Reworking the interface of a small helical binder for a YlbF family regulator

The starting design is a minibinder of 76 residues, built from short helices and loops. Its target is a YlbF family regulator from Tepidibacter, whose contacted surface is made of helices. No binding has been measured here: the structures and the verdicts on binding alike are computed predictions.

Target sequence: MNNKTKELVEFICDTDEFMNLKNAKRNIDKNKNLKKQVDDFKKRQLKMQKSKLSKEQLNSEMMRLNNDFKALHEIPQVTEFFQSTKEFNNMMFNLFKEINILLDSKLNSKK
Starting design: SLAGLFGIATPEERRELLRALERVPPDDFASAFEIVRRFRGRGVSEEAVSEAARQLKDPRVRQMALFALDLYIFLQ

Folding the sequences together gives this model.
């Protein structure tokens, strides 16, 4: 089990999807100003989620977050990070879907 | 079935999700995000959430739900 899990992780880490995600994350992280912008955006969302804001205040903050998110998304490093994340998540979803199909087949066997 | 374990939404889950999003007023972003977070936390795939959001007839609620999904993905 442990060796097979390590082999699977090594396979995932060698995919273009993982390499692209890793590189996109590095490109954000090495730009201190950009990293601060992304981190501040995430912190504001977390603070908003934990706050006891009225519905009106929360909707106003969500509209502000939408505008800020659209602006961040125009920065090439952030666009690449978002795209790489979606591609990696899709690959992982398809992997888990295949595992589910194979396991369902085994569980439904009448032997 | 192992479908729920891997995020494969059943027809019932798809209907539940669509009904939940349809009830959100167009100015209630917090409720839309909470619905997305709840279903994603139950393991419903982002493809199923996106598909449900695209079926919403009110374009303001549709945009709000799709934004909530994109925000959820970005914050992971």

The binder touches the target in three places. Its first loop, with Leu2, Ala3, Phe6 and Ile8, lies along target residues Phe96 to Leu107. Asp28 pairs with target Lys55, and Phe29, Ala30 and Phe33 on helix 2 cover target Leu58, Met62 and Met63. Helix 4 sets Phe74 in a greasy pocket lined by target Phe41, Phe69, Phe81 and Phe82, with Phe67, Asp70, Leu71, Ile73 and Leu75 around it. This design is the first reference. Each step makes two substitutions in the current reference.

The first step is L2H + D28E. Leu2 lies against target Leu103, Asp104 and Leu107, and its backbone hydrogen-bonds to Asp104; Asp28 forms a salt bridge with target Lys55. Should L2H + D28E be made, recognition of the target is predicted to deteriorate. The model finds no clear docked arrangement, so there are no new contacts to read. Histidine is more polar than leucine and probably suits the two target leucines less well. The reference stays.

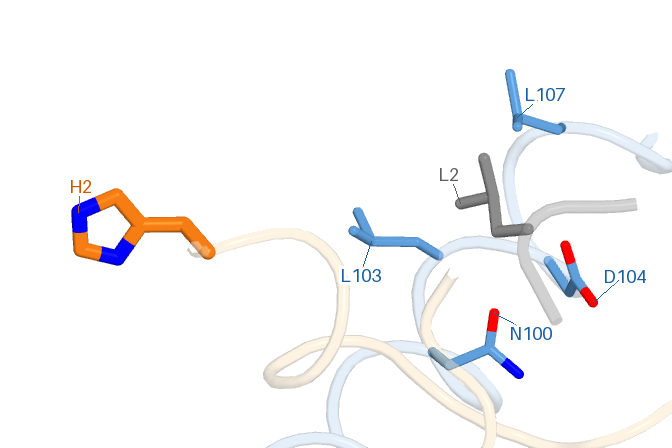
L2H, with the old side chain in gray, the new one in orange and target residues Asn100, Leu103, Asp104 and Leu107 in blue, laid onto the earlier design's pose. Dashes in these pictures mark polar contacts in a single prediction; the text goes by what most predictions agree on, which may be fewer bonds.

The next step is D28E + R37Q. Asp28 again gives up its place beside target Lys55, and Arg37, on helix 2, only grazes target Gln49. The D28E + R37Q variant is a drop, predicted to bind the target worse. Again no clear pose emerges. Glutamate keeps the negative charge but is longer, so charge alone may not be enough at this spot. The reference is unchanged.

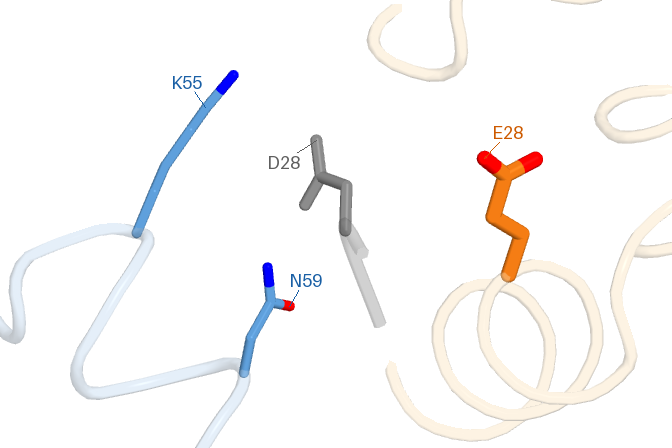
D28E beside target residues Lys55 and Asn59, laid onto the earlier design's pose.

Next comes E46S + E47N, at the start of helix 3. Glu46 lightly touches target Asn89, and Glu47 lightly touches target Asn90 and Phe93. The E46S + E47N change seems, by prediction, to do nothing. Asn47 now hydrogen-bonds to target Asn90 and rests on Phe93, while Ser46 still skims Asn89. Elsewhere the Asp28 salt bridge to target Lys55 disappears, so gains and losses may roughly cancel. The reference stays.

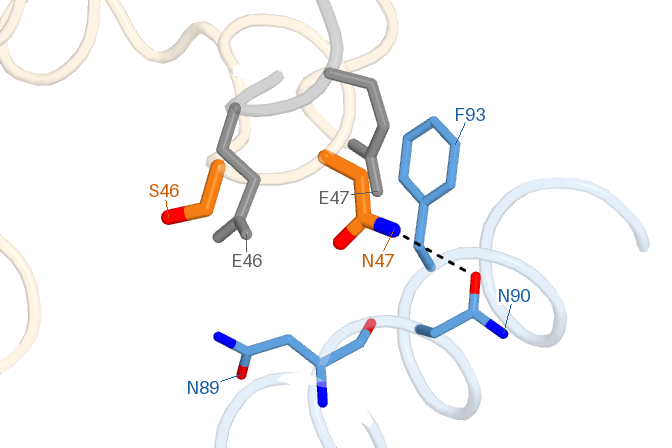
E46S and E47N near target residues Asn89, Asn90 and Phe93.

The following step is D27L + L75E. Asp27 sits at the edge of target Asn59, and Leu75, on helix 4, lies against target Lys42 and Gln45. The model estimates that D27L + L75E diminishes binding. It gives no dependable pose. A glutamate near target Lys42 looks reasonable on charge, so the contacts do not explain this result. The reference holds its place.

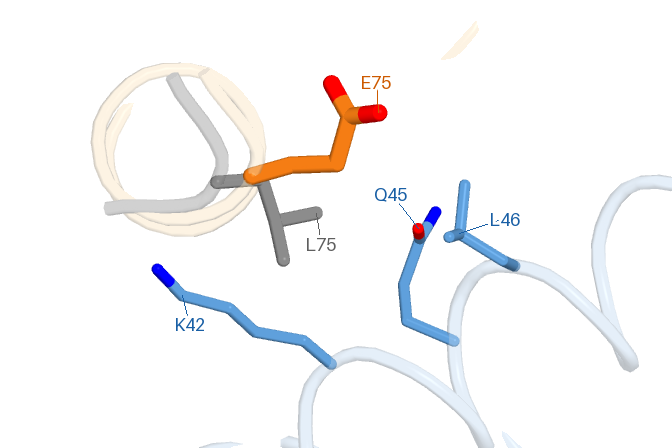
L75E near target residues Lys42, Gln45 and Leu46, laid onto the earlier design's pose.

Helix 2 is next, with F29L + A30G. Phe29 covers target Met62 and Met63 and makes a backbone hydrogen bond to Asn59; Ala30 rests on target Leu58. In the F29L + A30G variant, predicted recognition of the target is equal to that of the reference. Leu29 now lies against target Asn66, and Gly30 just reaches Met62. Binder Leu71 and Phe74 each pick up a target contact, which may make up for the smaller side chains. The reference is kept.

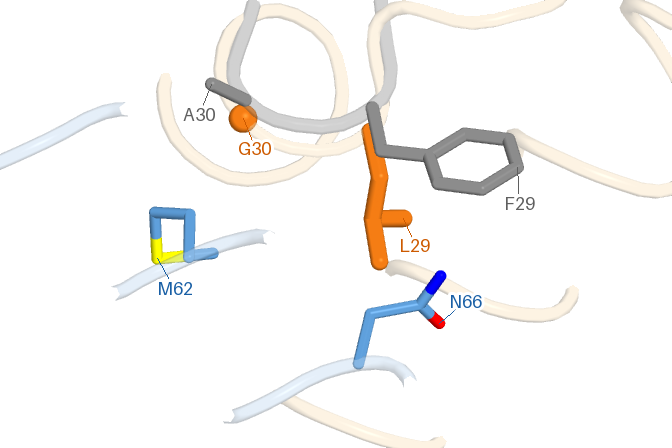
F29L and A30G near target residues Met62 and Asn66, with the old binder laid onto the new pose.

Now helix 4 takes D70M + F74R. Asp70 lies against target Phe69 and Phe82, and Phe74 fills the pocket formed by target Phe41, Lys42, Phe69, Phe81 and Phe82. For D70M + F74R, the model expects binding to fall. No settled pose remains. Arginine brings a positive charge to a pocket that is mostly aromatic, which is a likely burden. The reference does not move.

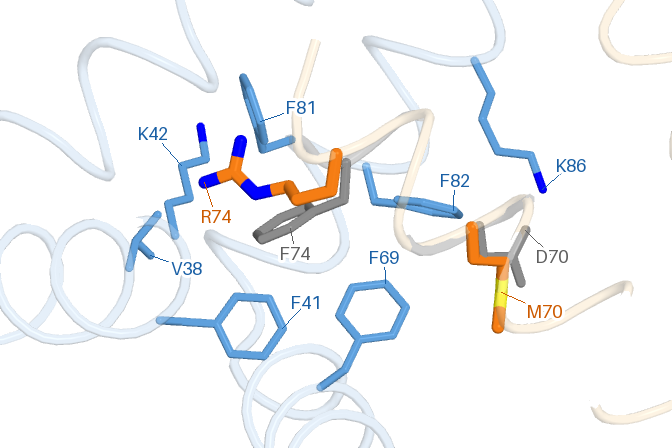
D70M and F74R near target residues Val38, Phe41, Lys42, Phe69, Phe81, Phe82 and Lys86, laid onto the earlier design's pose.

The next pair is D28E + F33L. Asp28 holds its salt bridge to target Lys55, and Phe33, one turn along helix 2 from Phe29, covers target Met62. Should D28E + F33L be made, recognition of the target is predicted to deteriorate. The model cannot place the variant with confidence. Leucine is smaller than phenylalanine and may cover Met62 less fully, but the pair does not show which substitution matters. The reference remains.

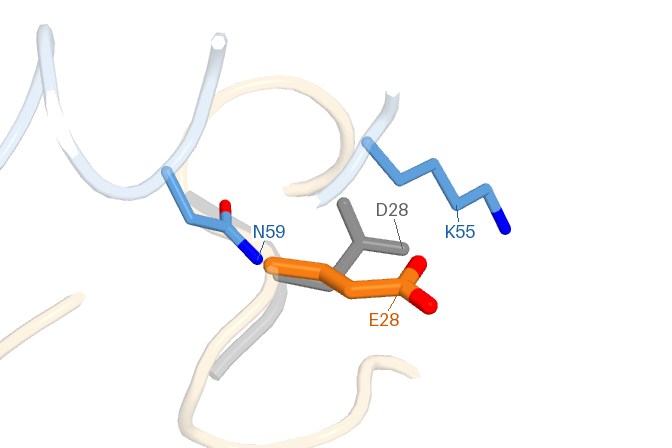
D28E beside target residues Lys55 and Asn59, laid onto the earlier design's pose.

F6Y + A30D follows. Phe6, in the first loop, lies among target Phe96, Ile99, Asn100 and Leu103; Ala30 rests on target Leu58. The F6Y + A30D variant brings no gain and no loss in predicted binding. Tyr6 keeps target Phe96 and Asn100 but gives up Ile99 and Leu103, while Asp30 moves to Met62. Tyrosine's ring probably preserves enough of the aromatic contact. The reference stays.

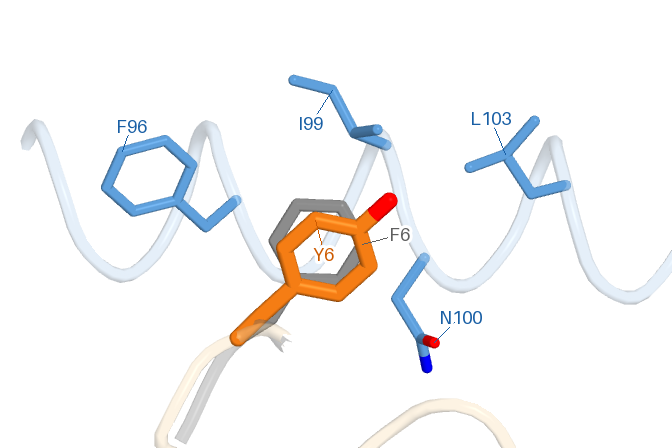
F6Y near target residues Phe96, Ile99, Asn100 and Leu103.

The next step is S45T + E46V. Ser45 rests on target Phe93, and Glu46 lightly touches target Asn89. The S45T + E46V change seems, by prediction, to do nothing. Thr45 only skims Phe93, whereas Val46 now sits against Asn89. These are small exchanges at the rim, and that may be why the balance holds. The reference is unchanged.

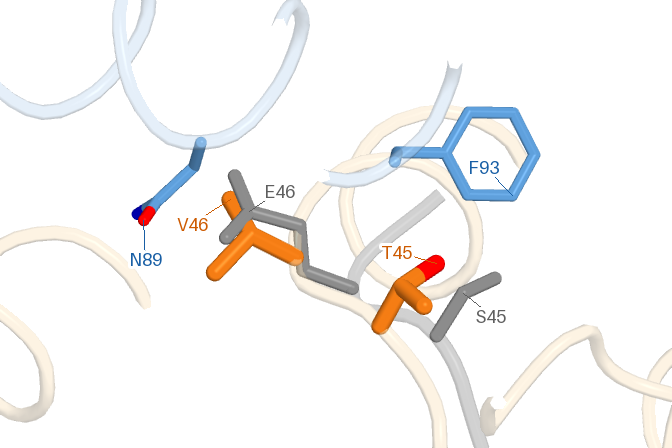
S45T and E46V near target residues Asn89 and Phe93.

Then comes S1N + F33M. Ser1 brushes target Asp104, and Phe33 covers target Met62. The model estimates that S1N + F33M diminishes binding. No reliable pose is found. Methionine is greasy but has no ring, so an aromatic side chain may matter beside Met62, though S1N is not ruled out. The reference stays.

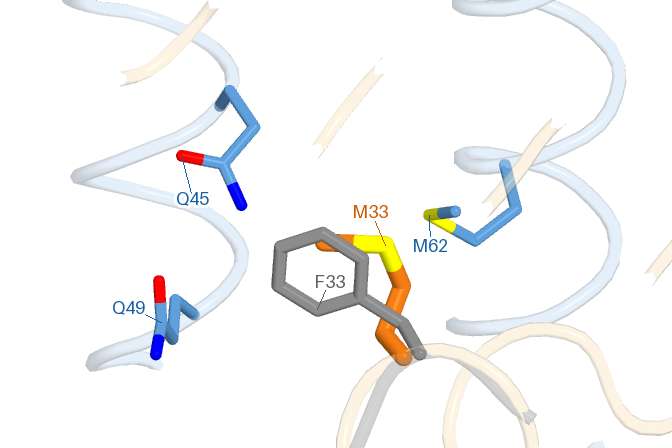
F33M near target residues Gln45, Gln49 and Met62, laid onto the earlier design's pose.

The next step is E47V + F67H. Glu47 lightly touches target Asn90 and Phe93; Phe67, on helix 4, lies over target Leu65, Asn66 and Phe69. In the E47V + F67H variant, predicted recognition of the target is improved over the reference. His67 hydrogen-bonds to target Asn66 and rests on Phe69 and Lys70, and Val47 sits on Phe93. A polar side chain probably suits Asn66 better, though the two substitutions are not separated. The Asp28 salt bridge to target Lys55 is lost even so. This variant becomes the reference.

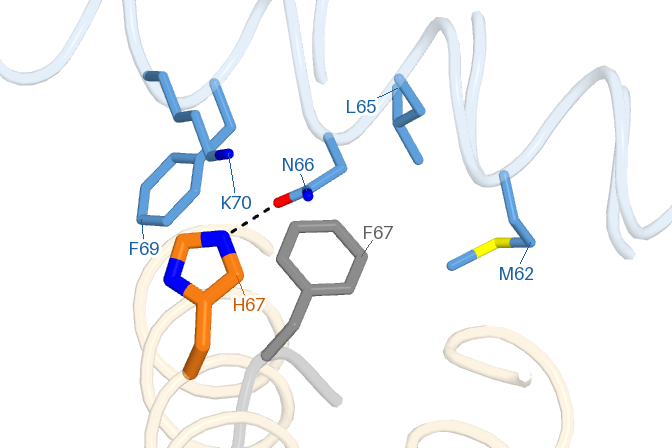
F67H near target residues Met62, Leu65, Asn66, Phe69 and Lys70.

On this new reference comes A3E + R37T. Ala3 lightly touches target Asn100, and Arg37 grazes target Gln49. For A3E + R37T, the model expects binding to hold. Glu3 still just meets Asn100, and Thr37 has no lasting contact with the target. Both positions touch the target so little that a small effect is unsurprising. The reference stays.

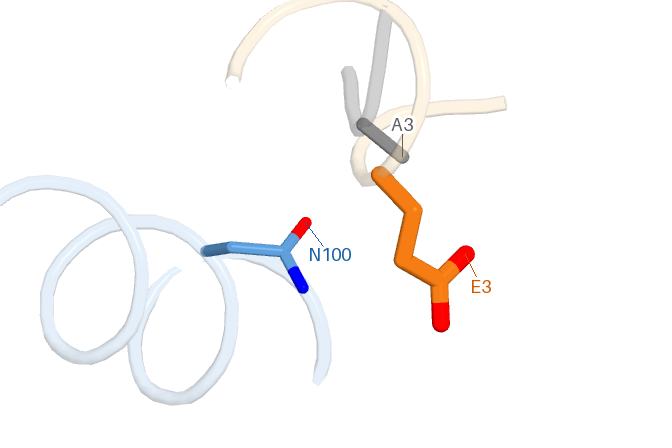
A3E near target residue Asn100.

The next step is L2F + V47E, which returns position 47 to glutamate. Leu2 lies on target Leu103 and Leu107, and Val47 on target Phe93. Should L2F + V47E be made, recognition of the target is predicted to improve. Phe2 keeps both leucines and adds a backbone hydrogen bond to target Asn100; Glu47 still rests on Phe93. The larger greasy ring may cover the leucines better, but the pair shares the credit. This variant is the new reference.

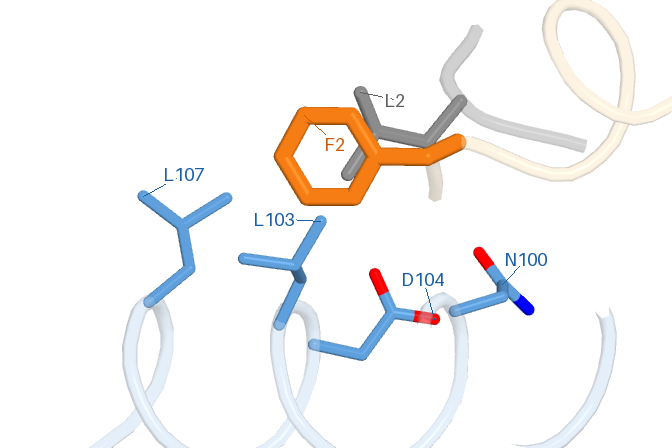
L2F near target residues Asn100, Leu103, Asp104 and Leu107.

F2L + D70Q comes next. Phe2 has the contacts just described, and Asp70 lies on target Phe69 and Phe82 with a salt bridge to target Lys86. The F2L + D70Q variant is a large drop, predicted to bind the target far worse. No clear pose survives. Earlier references carry leucine at position 2 and still dock, so losing the negative charge beside Lys86 is the likelier cause, though this is not isolated. The reference stays.

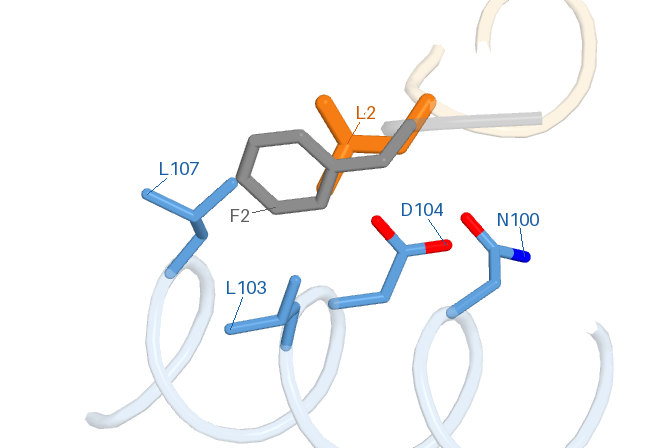
F2L near target residues Asn100, Leu103, Asp104 and Leu107.

The following step is H67I + L75F. His67 hydrogen-bonds to target Asn66 and rests on Phe69 and Lys70; Leu75 lies against target Phe41, Lys42 and Gln45. The H67I + L75F change seems, by prediction, to hurt. Ile67 keeps only Asn66, without the hydrogen bond, while Phe75 touches the same three residues as before. Isoleucine cannot offer a polar partner here, which may be the cost. The reference is kept.

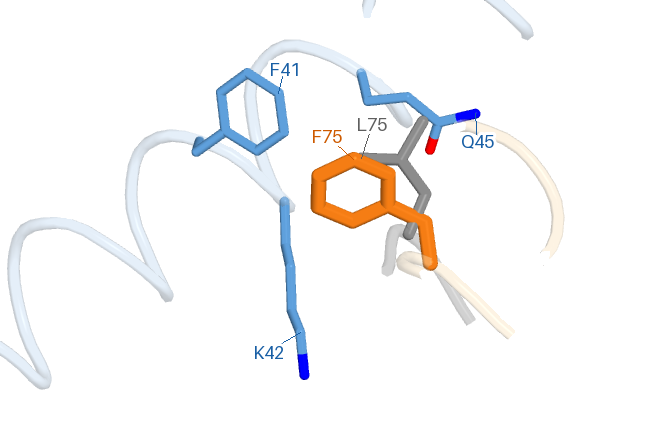
L75F near target residues Phe41, Lys42 and Gln45.

Next is A3G + H67D. The backbone of residue 3 hydrogen-bonds to target Asn100, and His67 has the contacts listed in the previous step. The model estimates that A3G + H67D boosts binding by a large margin. Gly3 keeps its backbone hydrogen bond, and Asp67 forms a salt bridge with target Lys70. Opposite charges probably help at position 67, but glycine's share is unknown. This variant becomes the reference.

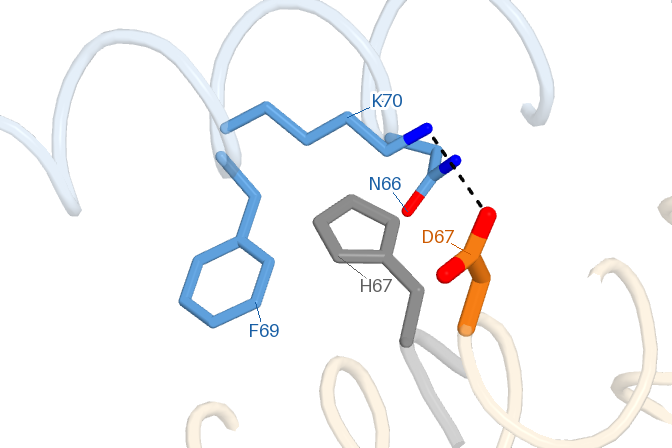
H67D near target residues Asn66, Phe69 and Lys70.

The next step is S1Y + F74Q. Ser1 brushes target Asn100 and Asp104, and Phe74 fills the pocket of target Val38, Phe41, Phe69, Leu72, Val78 and Phe82. In the S1Y + F74Q variant, predicted recognition of the target is far poorer than in the reference. Gln74 hydrogen-bonds to the backbone of target Phe82 but no longer reaches Val38, Phe41, Leu72 or Val78. One hydrogen bond probably does not repay so much lost greasy contact. The reference stands.

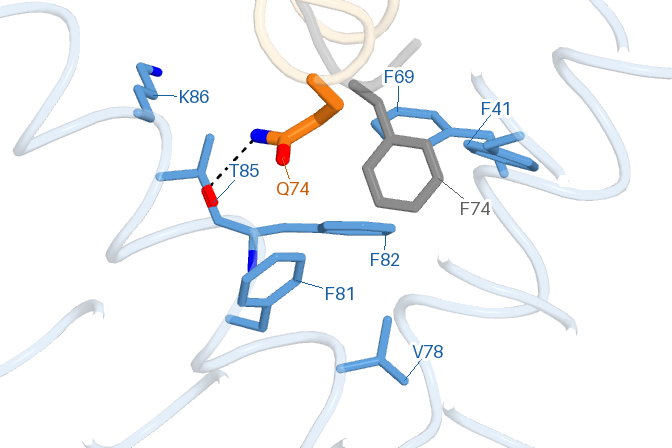
F74Q near target residues Phe41, Phe69, Val78, Phe81, Phe82, Thr85 and Lys86.

The best design overall is therefore the A3G + H67D variant. It differs from the starting design by L2F, A3G and F67D, and is predicted to bind far better.

Final design: SFGGLFGIATPEERRELLRALERVPPDDFASAFEIVRRFRGRGVSEEAVSEAARQLKDPRVRQMALDALDLYIFLQ

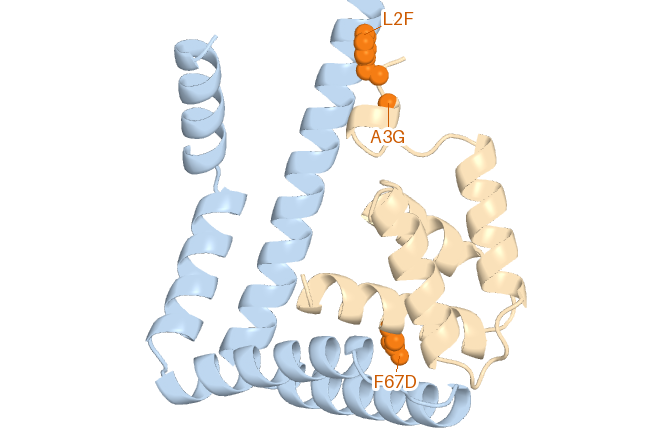
The whole final complex, with the target in pale blue, the binder in pale orange and the side chains that differ from the start as orange spheres.

What does this target want from a binder? The predictions favor a greasy anchor at binder position 74: phenylalanine fills the aromatic pocket, and both variants with a polar or charged replacement fall. Around that anchor they favor negative charge facing the target's lysines, with aspartate at 67 near Lys70 and aspartate at 70 near Lys86. Isoleucine at 67, and methionine or glutamine at 70, appear only in variants that fall.

In the first loop, the predictions favor a large greasy side chain at position 2, against target Leu103 and Leu107, and an aromatic one at position 6, where tyrosine does as well as phenylalanine. Position 3 works mainly through its backbone. On helix 2, phenylalanine at 33 is the safer choice over target Met62, while positions 29 and 30 tolerate change. So do positions 45 to 47, at the rim.

Some doubt remains, because every substitution is tested in a pair. Leucine at 75 is best left alone, though the contacts do not say why. Aspartate at 28 is also best kept, since all three variants with glutamate there fall. Yet its salt bridge to target Lys55 vanishes in variants that hold level or improve, so that bond itself does not seem essential.